The target is a bacterial cupin type-2 domain-containing protein.

Target sequence: MTTSKGVVVPPGGGKHLEEASGQSMSMKLFGRDTAESVTLFEQAVPAGSRSSWLHLHRDSDEIAWVLEGEFTFKIGDKVTTGGPGTCAFLPRNVPHAWKNSGDLPGRVVFLYTPAGAGRFVEEMLERPADGDFKKRLEESGWEVLGPNPL

Starting binder sequence: MSEILKGYANLMREVIEVLREHGGSEEDIEFVERLLDLVLSGEATEEDLDEFQEFVFFNMVLQMI

Structure prediction before any mutation:
């Protein structure tokens, strides 16, 4: 049984990746940091076109916490829009999708618990895609169901 | 073609298949198809391969969160 010594990750810390559009991701808590109990990362999401596909996770629950901007979440059949402070619980095996529905860049924290589903994000961040991409996706417990419905 | 480039060609084919099956845009599919063409013709640069990897992370992995 693995235990964690705890960690504090300052603003701007963690593993960060950014593309020219201004979209970015910062992995703050890796599964190894938390004895596989959670993964946690922050995204900066440009206004306009950035959104998720419709999908689900089989083995982890997901939490989204809006830090800045306005985001819309579809969780099952329910659609809710919220600004800073909005907290969404996305249960495993329930189809969901989200988007930045505001006119300004947004920031949102995502957390997976247990770490399982978030480990795919962590692994893809740390290791480039390779020839077993579809197999790695299937083994992660992610199921993509179609384009963003929002 | 080197084993590394053969690996990328196979990966790009898998990525195209995933995009077609699950909701990828036509623009994204065409982007990866152009990169695959460069690999198969021997014209792909290291920058092309880096751009492909960035695409996979930002345009696919992050779409599945």
């Amino acid at each position: 049984m693995t235990t964690s010594k705890g960690v504090v990750v300052p603003p701007g810390g963690g593993k960060h990746l950014e593309e020219a559009s201004g979209q970015s991701m910062s992995m703050k808590l890796f599964g190894r940091d938390t004895a596989e109990s959670v993964t946690l990362f922050e995204q900066a999401v440009p206004a306009g076109s950035r959104s998720s596909w419709l999908h689900l996770h089989r083995d982890s629950d997901e939490i989204a916490w809006v830090l800045e901007g306005e985001f819309t979440f579809k969780i099952g059949d329910k659609v809710t829009t919220g600004g800073p402070g909005t907290c969404a619980f996305l249960p495993r095996n329930v189809p969901h999708a989200w988007k930045n529905s505001g006119d300004l860049p947004g920031r949102v924290v995502f957390l997976y618990t247990p770490a399982g589903a978030g480990r795919f994000v962590e692994e893809m961040l740390e290791r480039p895609a390779d020839g077993d991409f579809k197999k790695r996706l299937e083994e992660s417990g992610w199921e993509v169901l179609g384009p963003n419905p929002l | 073609m080197s084993e590394i480039l053969k690996g990328y060609a196979n990966l790009m084919r898998e990525v195209i298949e995933v995009l077609r099956e699950h909701g990828g845009s036509e623009e994204d599919i065409e982007f990866v198809e152009r990169l695959l063409d460069l690999v198969l013709s021997g014209e792909a640069t290291e920058e092309d391969l880096d751009e492909f990897q960035e695409f996979v992370f930002f345009n696919m992995v992050l779409q599945m969160i």

Nothing here was measured in a laboratory: the structures are computed, and each effect is judged from a model's assessment of the predicted interface.

## Step 1

With L19->I, H22->Y and F58->Y, the binder is predicted to bind worse. In its first helix, I19 loses leucine's contact with target W53. Y22 reaches that tryptophan but gives up histidine's hydrogen bonds to the target backbone at V144 and G146. In the third helix, Y58 adds backbone hydrogen bonds with target L17 and E18, which apparently do not offset the losses. The starting sequence remains the working design.

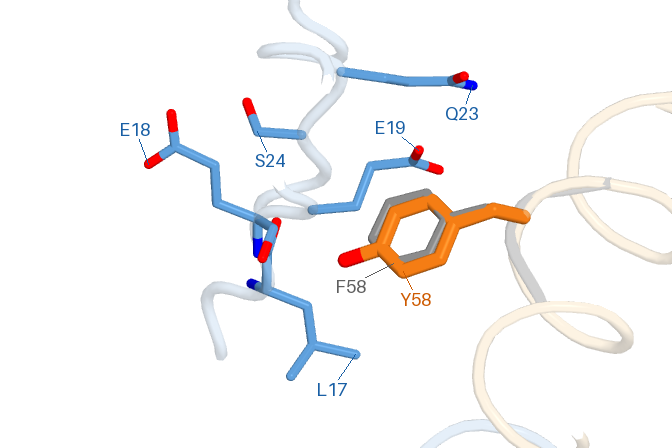
Binder F58->Y near target L17, E18, E19 and Q23, with the old side chain in gray, the new in orange and target residues in blue. Throughout, dashed lines are the polar contacts of just the one model drawn; some don't hold up in repeat predictions, and the text doesn't count them.

## Step 2

Q53->K and M64->I give a design predicted to bind worse. Binder K53 still touches target P128 but loses glutamine's contact and hydrogen bond with A129. In the binder's C-terminal tail, I64 stays against target W53, W142 and V144 and gains H55, yet falls short of L137. The shorter, branched side chain may fill this site less well than flexible methionine. Neither replacement is kept.

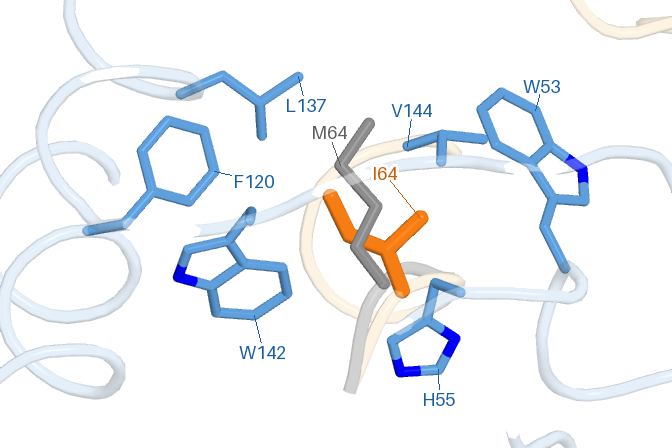
Binder M64->I among target W53, H55, L137, W142 and V144.

## Step 3

The combination V18->F, H22->V and Q53->K is predicted to bind better. Binder V18 touched only target K134, whereas the phenylalanine ring also reaches W53, F133, L137 and V144, a largely hydrophobic patch. V22 trades histidine's hydrogen bonds for nonpolar contact with target W53 and V144, and K53 lies against target P128 and A129. Burial of F18 is a plausible source of the gain, though it is not tested alone. All three replacements enter the working design.

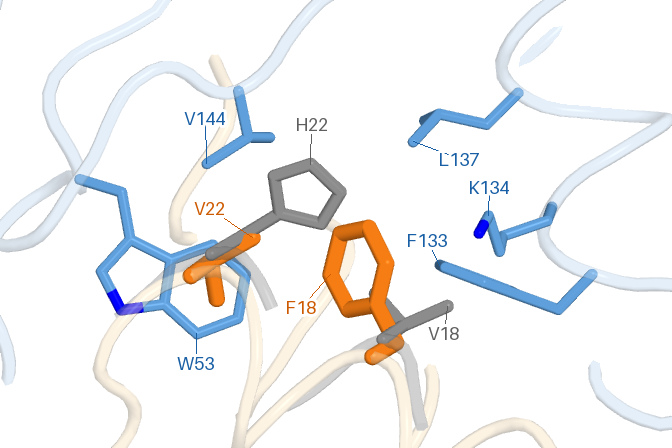
Binder V18->F and H22->V beside target W53, F133, K134, L137 and V144.

## Step 4

E21->D and V22->I leave predicted binding about the same. The shorter acid at binder position 21 still forms a salt bridge with target K134, and I22 meets target W53 and V144 just as valine did. Both replacements conserve the chemistry, and neither is adopted.

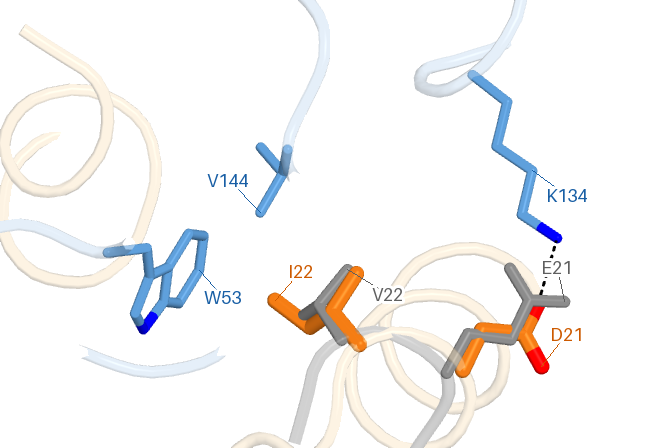
Binder V22->I and E21->D with target W53, K134 and V144.

## Step 5

After E14->L and M64->W, the binder is predicted to bind far worse. In the first helix, leucine loses the hydrogen bonds that E14 made to the target backbone at F133 and K134. W64 retains methionine's hydrophobic partners, but its backbone no longer bonds to target H57, and binder F18 loses target W53. The bulky indole may disturb the fit around the tail, adding to the polar loss at position 14. Both are discarded.

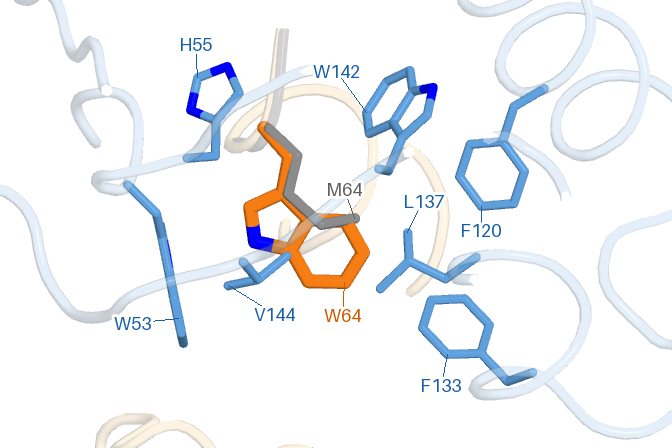
Binder M64->W among target W53, H55, F133, L137, W142 and V144.

## Step 6

A design carrying S25->T, F52->M, K53->R and M64->Y is predicted to bind far worse. Binder positions 25 and 52 have little or no target contact before or after, and R53 keeps target P128 but loses A129. Y64 loses target F133 and L137, along with the backbone hydrogen bond to H57. A rigid aromatic ring again seems a poor substitute for methionine, although the other replacements may contribute. The working design is unchanged.

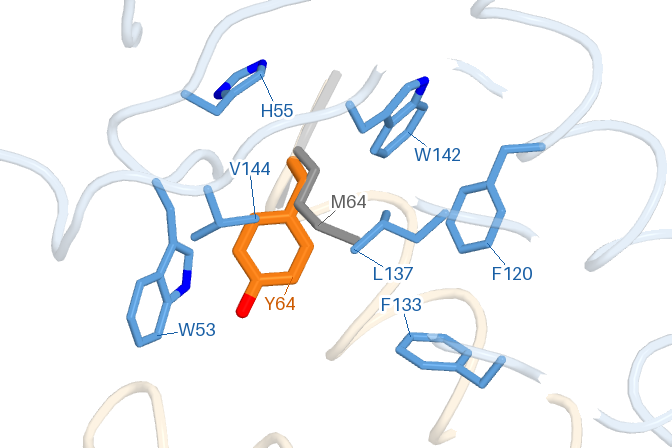
Binder M64->Y with target W53, H55, F133, L137, W142 and V144.

## Step 7

Predicted binding is essentially unchanged by Y8->R and F52->I. Arginine at binder position 8 touches target A129 as tyrosine did, suggesting that this contact needs no particular chemistry. Position 52 makes no lasting target contact with either side chain. The pair is set aside.

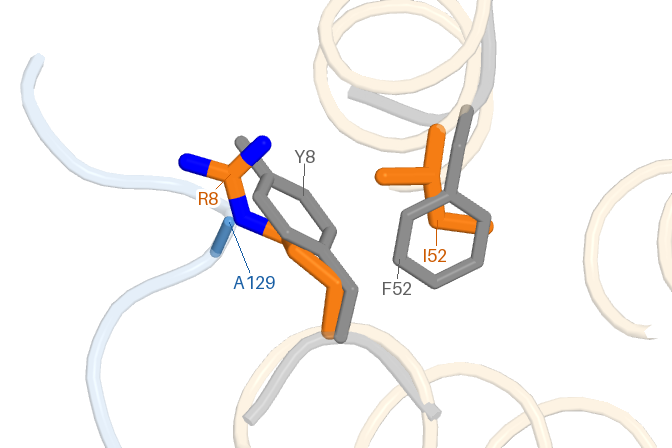
Binder Y8->R and F52->I, shown with target A129.

## Step 8

Together, V15->I, E54->R, M60->V and I65->V yield a binder predicted to bind better. Unlike valine, I15 reaches target F133, while V60 gives up that ring and keeps target W53. Binder E54 only grazed the acidic target residues E18 and E19. Arginine suits that charge better, touches target L17 and hydrogen bonds to the backbone of target E18. Terminal V65 keeps its backbone bonds to target H55 and W98 and its contacts with F41, F110 and W142, and now also nestles against W98. The gain cannot be assigned to one replacement, and all four are carried forward.

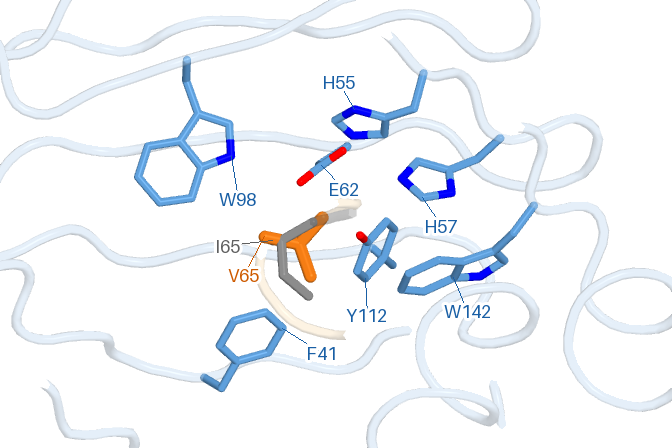
Binder I65->V near target F41, H55, W98 and W142.

## Step 9

With A9->E and Q63->K, the binder is predicted to bind about as well as the working design. Binder position 9 stays out of the interface. K63, at the end of the third helix, preserves glutamine's contact and backbone pairing with target W53. It also hydrogen bonds to the backbone of target S51, without evident benefit. Neither is retained.

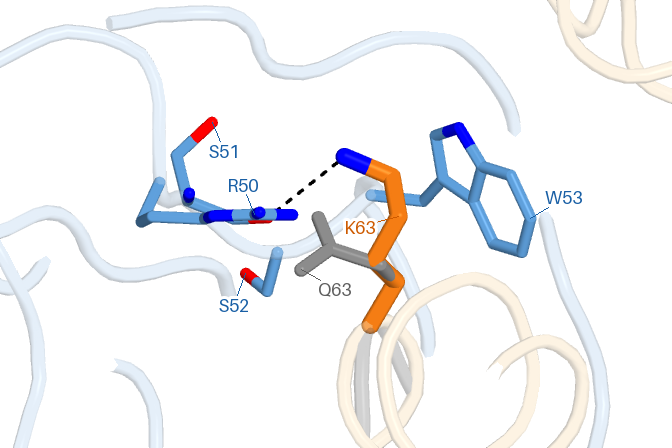
Binder Q63->K beside target R50, S51, S52 and W53.

## Step 10

F58->L and Q63->K make no appreciable difference to predicted binding. Binder L58 covers target L17, E18, E19, Q23 and S24 as phenylalanine did, missing only M25, so an aromatic ring appears dispensable here. K63 again bonds to the backbone of target S51. The working design keeps F58 and Q63.

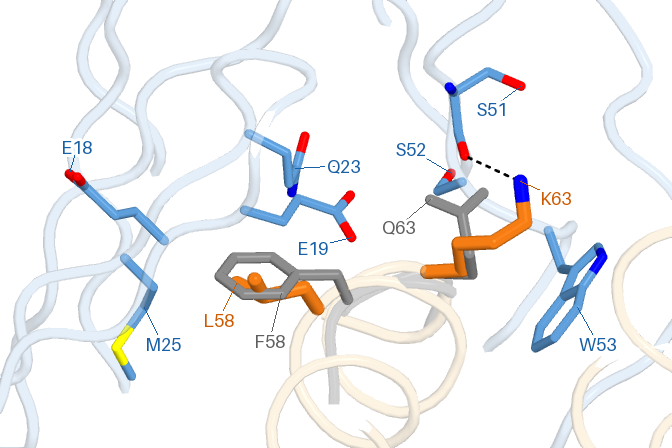
Binder F58->L and Q63->K with target E18, E19, Q23, M25, S51 and W53.

## Step 11

Combining E14->V with Q63->K gives a binder predicted to bind worse. V14 touches target F133 and K134 but lacks glutamate's hydrogen bonds to their backbone. Because K63 is tolerated in steps 9 and 10, position 14 is the likelier cause. Its hydrogen bonds seem to outweigh any repulsion from the nearby target D132. The pair is dropped.

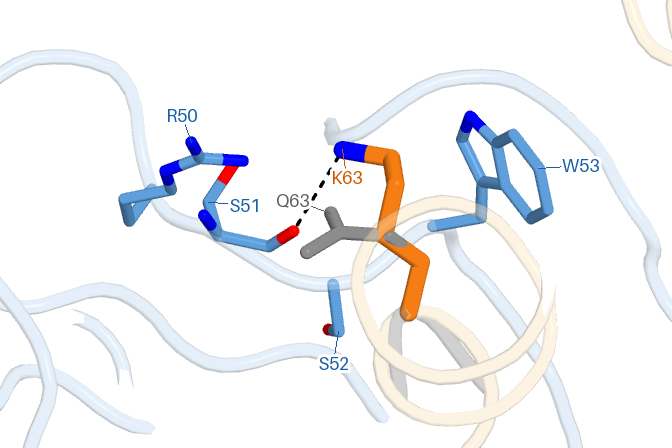
Binder Q63->K near target R50, S51, S52 and W53.

## Step 12

The set F18->I, R54->V, L62->Y and Q63->H is predicted to bind far worse. Binder I18 no longer reaches target L137 or V144, and V54 loses arginine's contacts altogether. In the third helix, Y62 leaves leucine's hydrophobic partners, target M25 and F41, for Q23 and a backbone hydrogen bond with A44. H63 preserves the pairing with target W53. The drop may reflect several simultaneous losses of nonpolar contact, and nothing is carried forward.

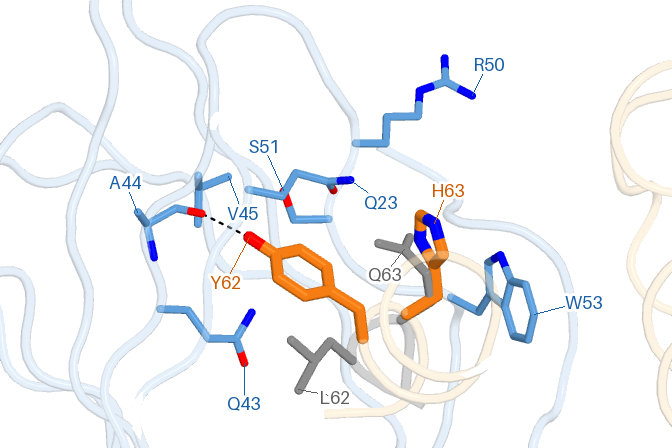
Binder L62->Y and Q63->H with target Q23, Q43, A44, R50 and W53.

## Step 13

With I15->V, F18->M, F58->I and Q63->E, the design is predicted to bind far worse. Binder V15 withdraws from target F133, M18 loses target L137 and V144, and I58 loses target S24 and M25. E63 gains contact with target R50, but no salt bridge. Thinner hydrophobic coverage on both binder helices is a likely explanation. The working design stands.

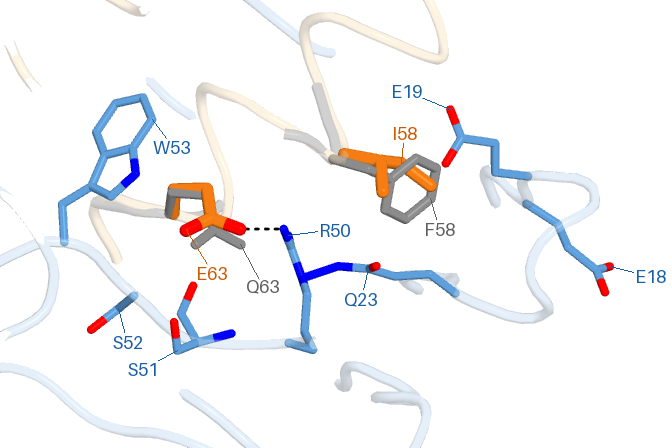
Binder F58->I and Q63->E near target E18, E19, Q23, R50 and W53.

## Step 14

E14->V, F57->I and M64->I produce a design predicted to bind worse. Binder V14 again lacks the hydrogen bonds to target F133 and K134, and I64 again misses target L137. In the third helix, I57 keeps target L17, M124 and L125 but loses M25 and V121. Since V14 and I64 each appear in earlier unfavorable designs, this result says little about I57. None is adopted.

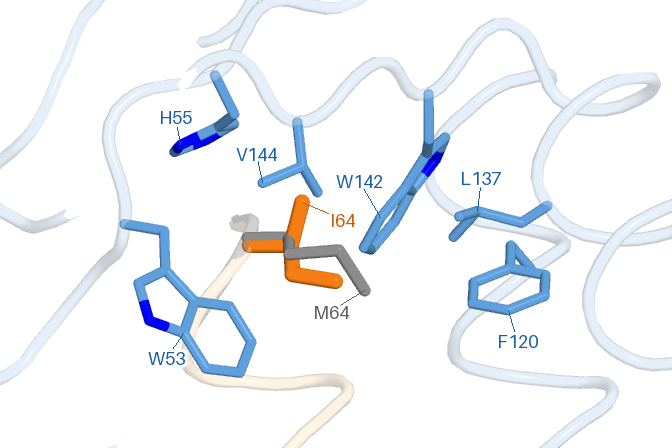
Binder M64->I surrounded by target W53, H55, L137, W142 and V144.

## Step 15

The binder is predicted to bind worse with E14->I and E17->K. I14 touches only target G131, forfeiting the backbone hydrogen bonds at F133 and K134. The charge reversal at binder position 17 removes a salt bridge with target K134 and leaves the new lysine without a steady partner. This part of the target seems to prefer acidic side chains, and both glutamates stay.

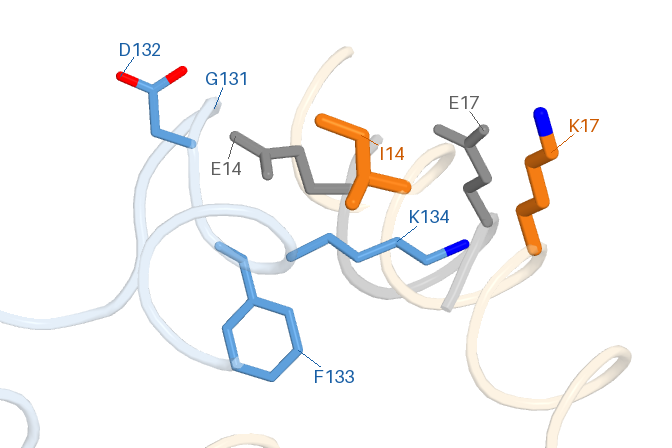
Binder E14->I and E17->K beside target G131, D132, F133 and K134.

## Step 16

Introducing K53->D and L62->Y gives a binder predicted to bind far worse. D53 touches target P128 as lysine did, so its contacts do not explain the drop. Y62 gains target Q23, W98 and the backbone bond to A44 but, as in step 12, abandons M25 and F41. The recurrence suggests that tyrosine is too large or too polar for leucine's site. Both replacements are rejected.

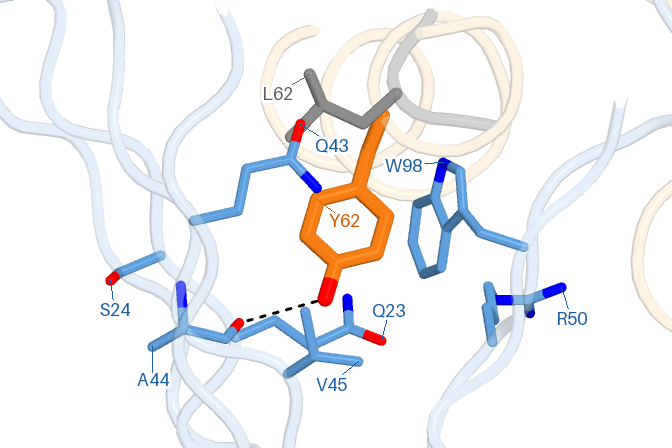
Binder L62->Y with target Q23, Q43, A44 and W98.

## Step 17

With V22->H and F57->I, the binder is predicted to bind better. H22, the starting residue restored, keeps valine's contacts with target W53 and V144 and adds a hydrogen bond from its backbone to W53. I57 retains target L17, M124 and L125 while giving up M25 and V121. Binder Q63 also gains hydrogen bonds with target S52. The smaller residue at 57 may let the helix settle differently, but the two effects are not separated. Both join the working design.

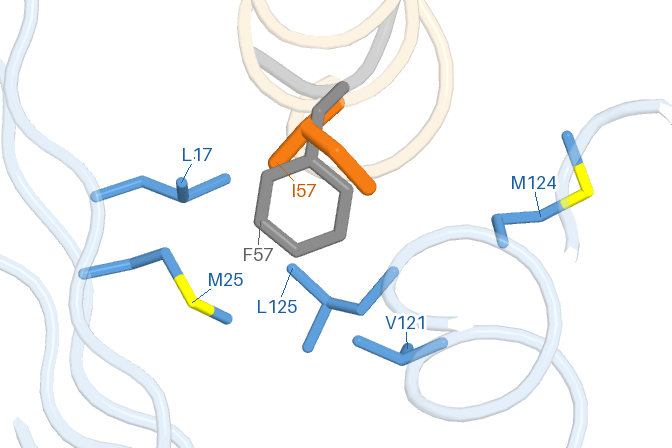
Binder F57->I among target L17, M25, V121, M124 and L125.

## The resulting design

The design from step 17 is the best overall. It has a confidently modelled interface and is predicted to bind far better than the start, from which it differs by V15->I, V18->F, Q53->K, E54->R, F57->I, M60->V and I65->V.

Final binder sequence: MSEILKGYANLMREIIEFLREHGGSEEDIEFVERLLDLVLSGEATEEDLDEFKRFVIFNVVLQMV

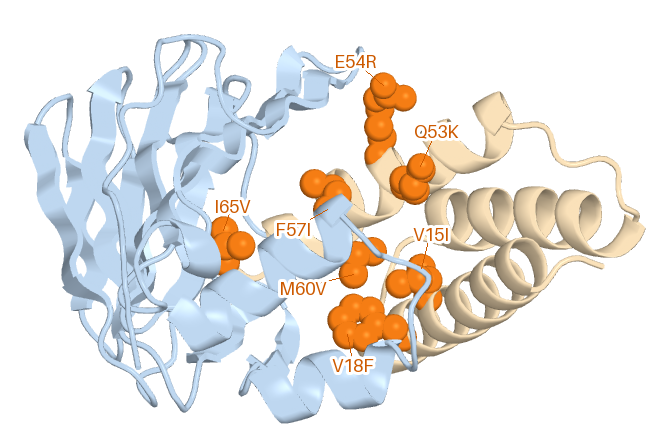
The final complex, with the target in pale blue, the binder in pale orange and side chains that differ from the start as orange spheres.

## What the target wants

The predictions favor hydrophobic side chains fitted to each site, although most preferences are inferred from combined replacements. On the binder's first helix, F18 spans target W53, F133, L137 and V144, supported by I15 against target F133 and by L19 and H22 against target W53. Beside them, the favored residues are acidic: binder E14 for the target backbone at F133 and K134, and binder E17 for the K134 side chain.

On the third helix and tail, the models favor I57 against target L17, M124 and L125, phenylalanine or leucine at 58 along target L17 to S24, and V61 against target F120, V121, M124 and W142. Binder L62 suits target M25 and F41, flexible M64 lies between target W53, L137 and W142, and small V65 meets target F41, W98 and F110. The binder backbone at 63 to 65 hydrogen bonds to target W53, H55 and W98, and position 63 accepts glutamine or lysine. Arginine at binder 54 accompanies a predicted gain, though it has no steady contact in the final model.

The predictions argue against hydrophobic residues at binder position 14, lysine at 17, isoleucine or methionine at 18, tyrosine at 62, and isoleucine or aromatic rings at 64. An added hydrogen bond does not appear to repay the loss of a well-fitted hydrophobic contact.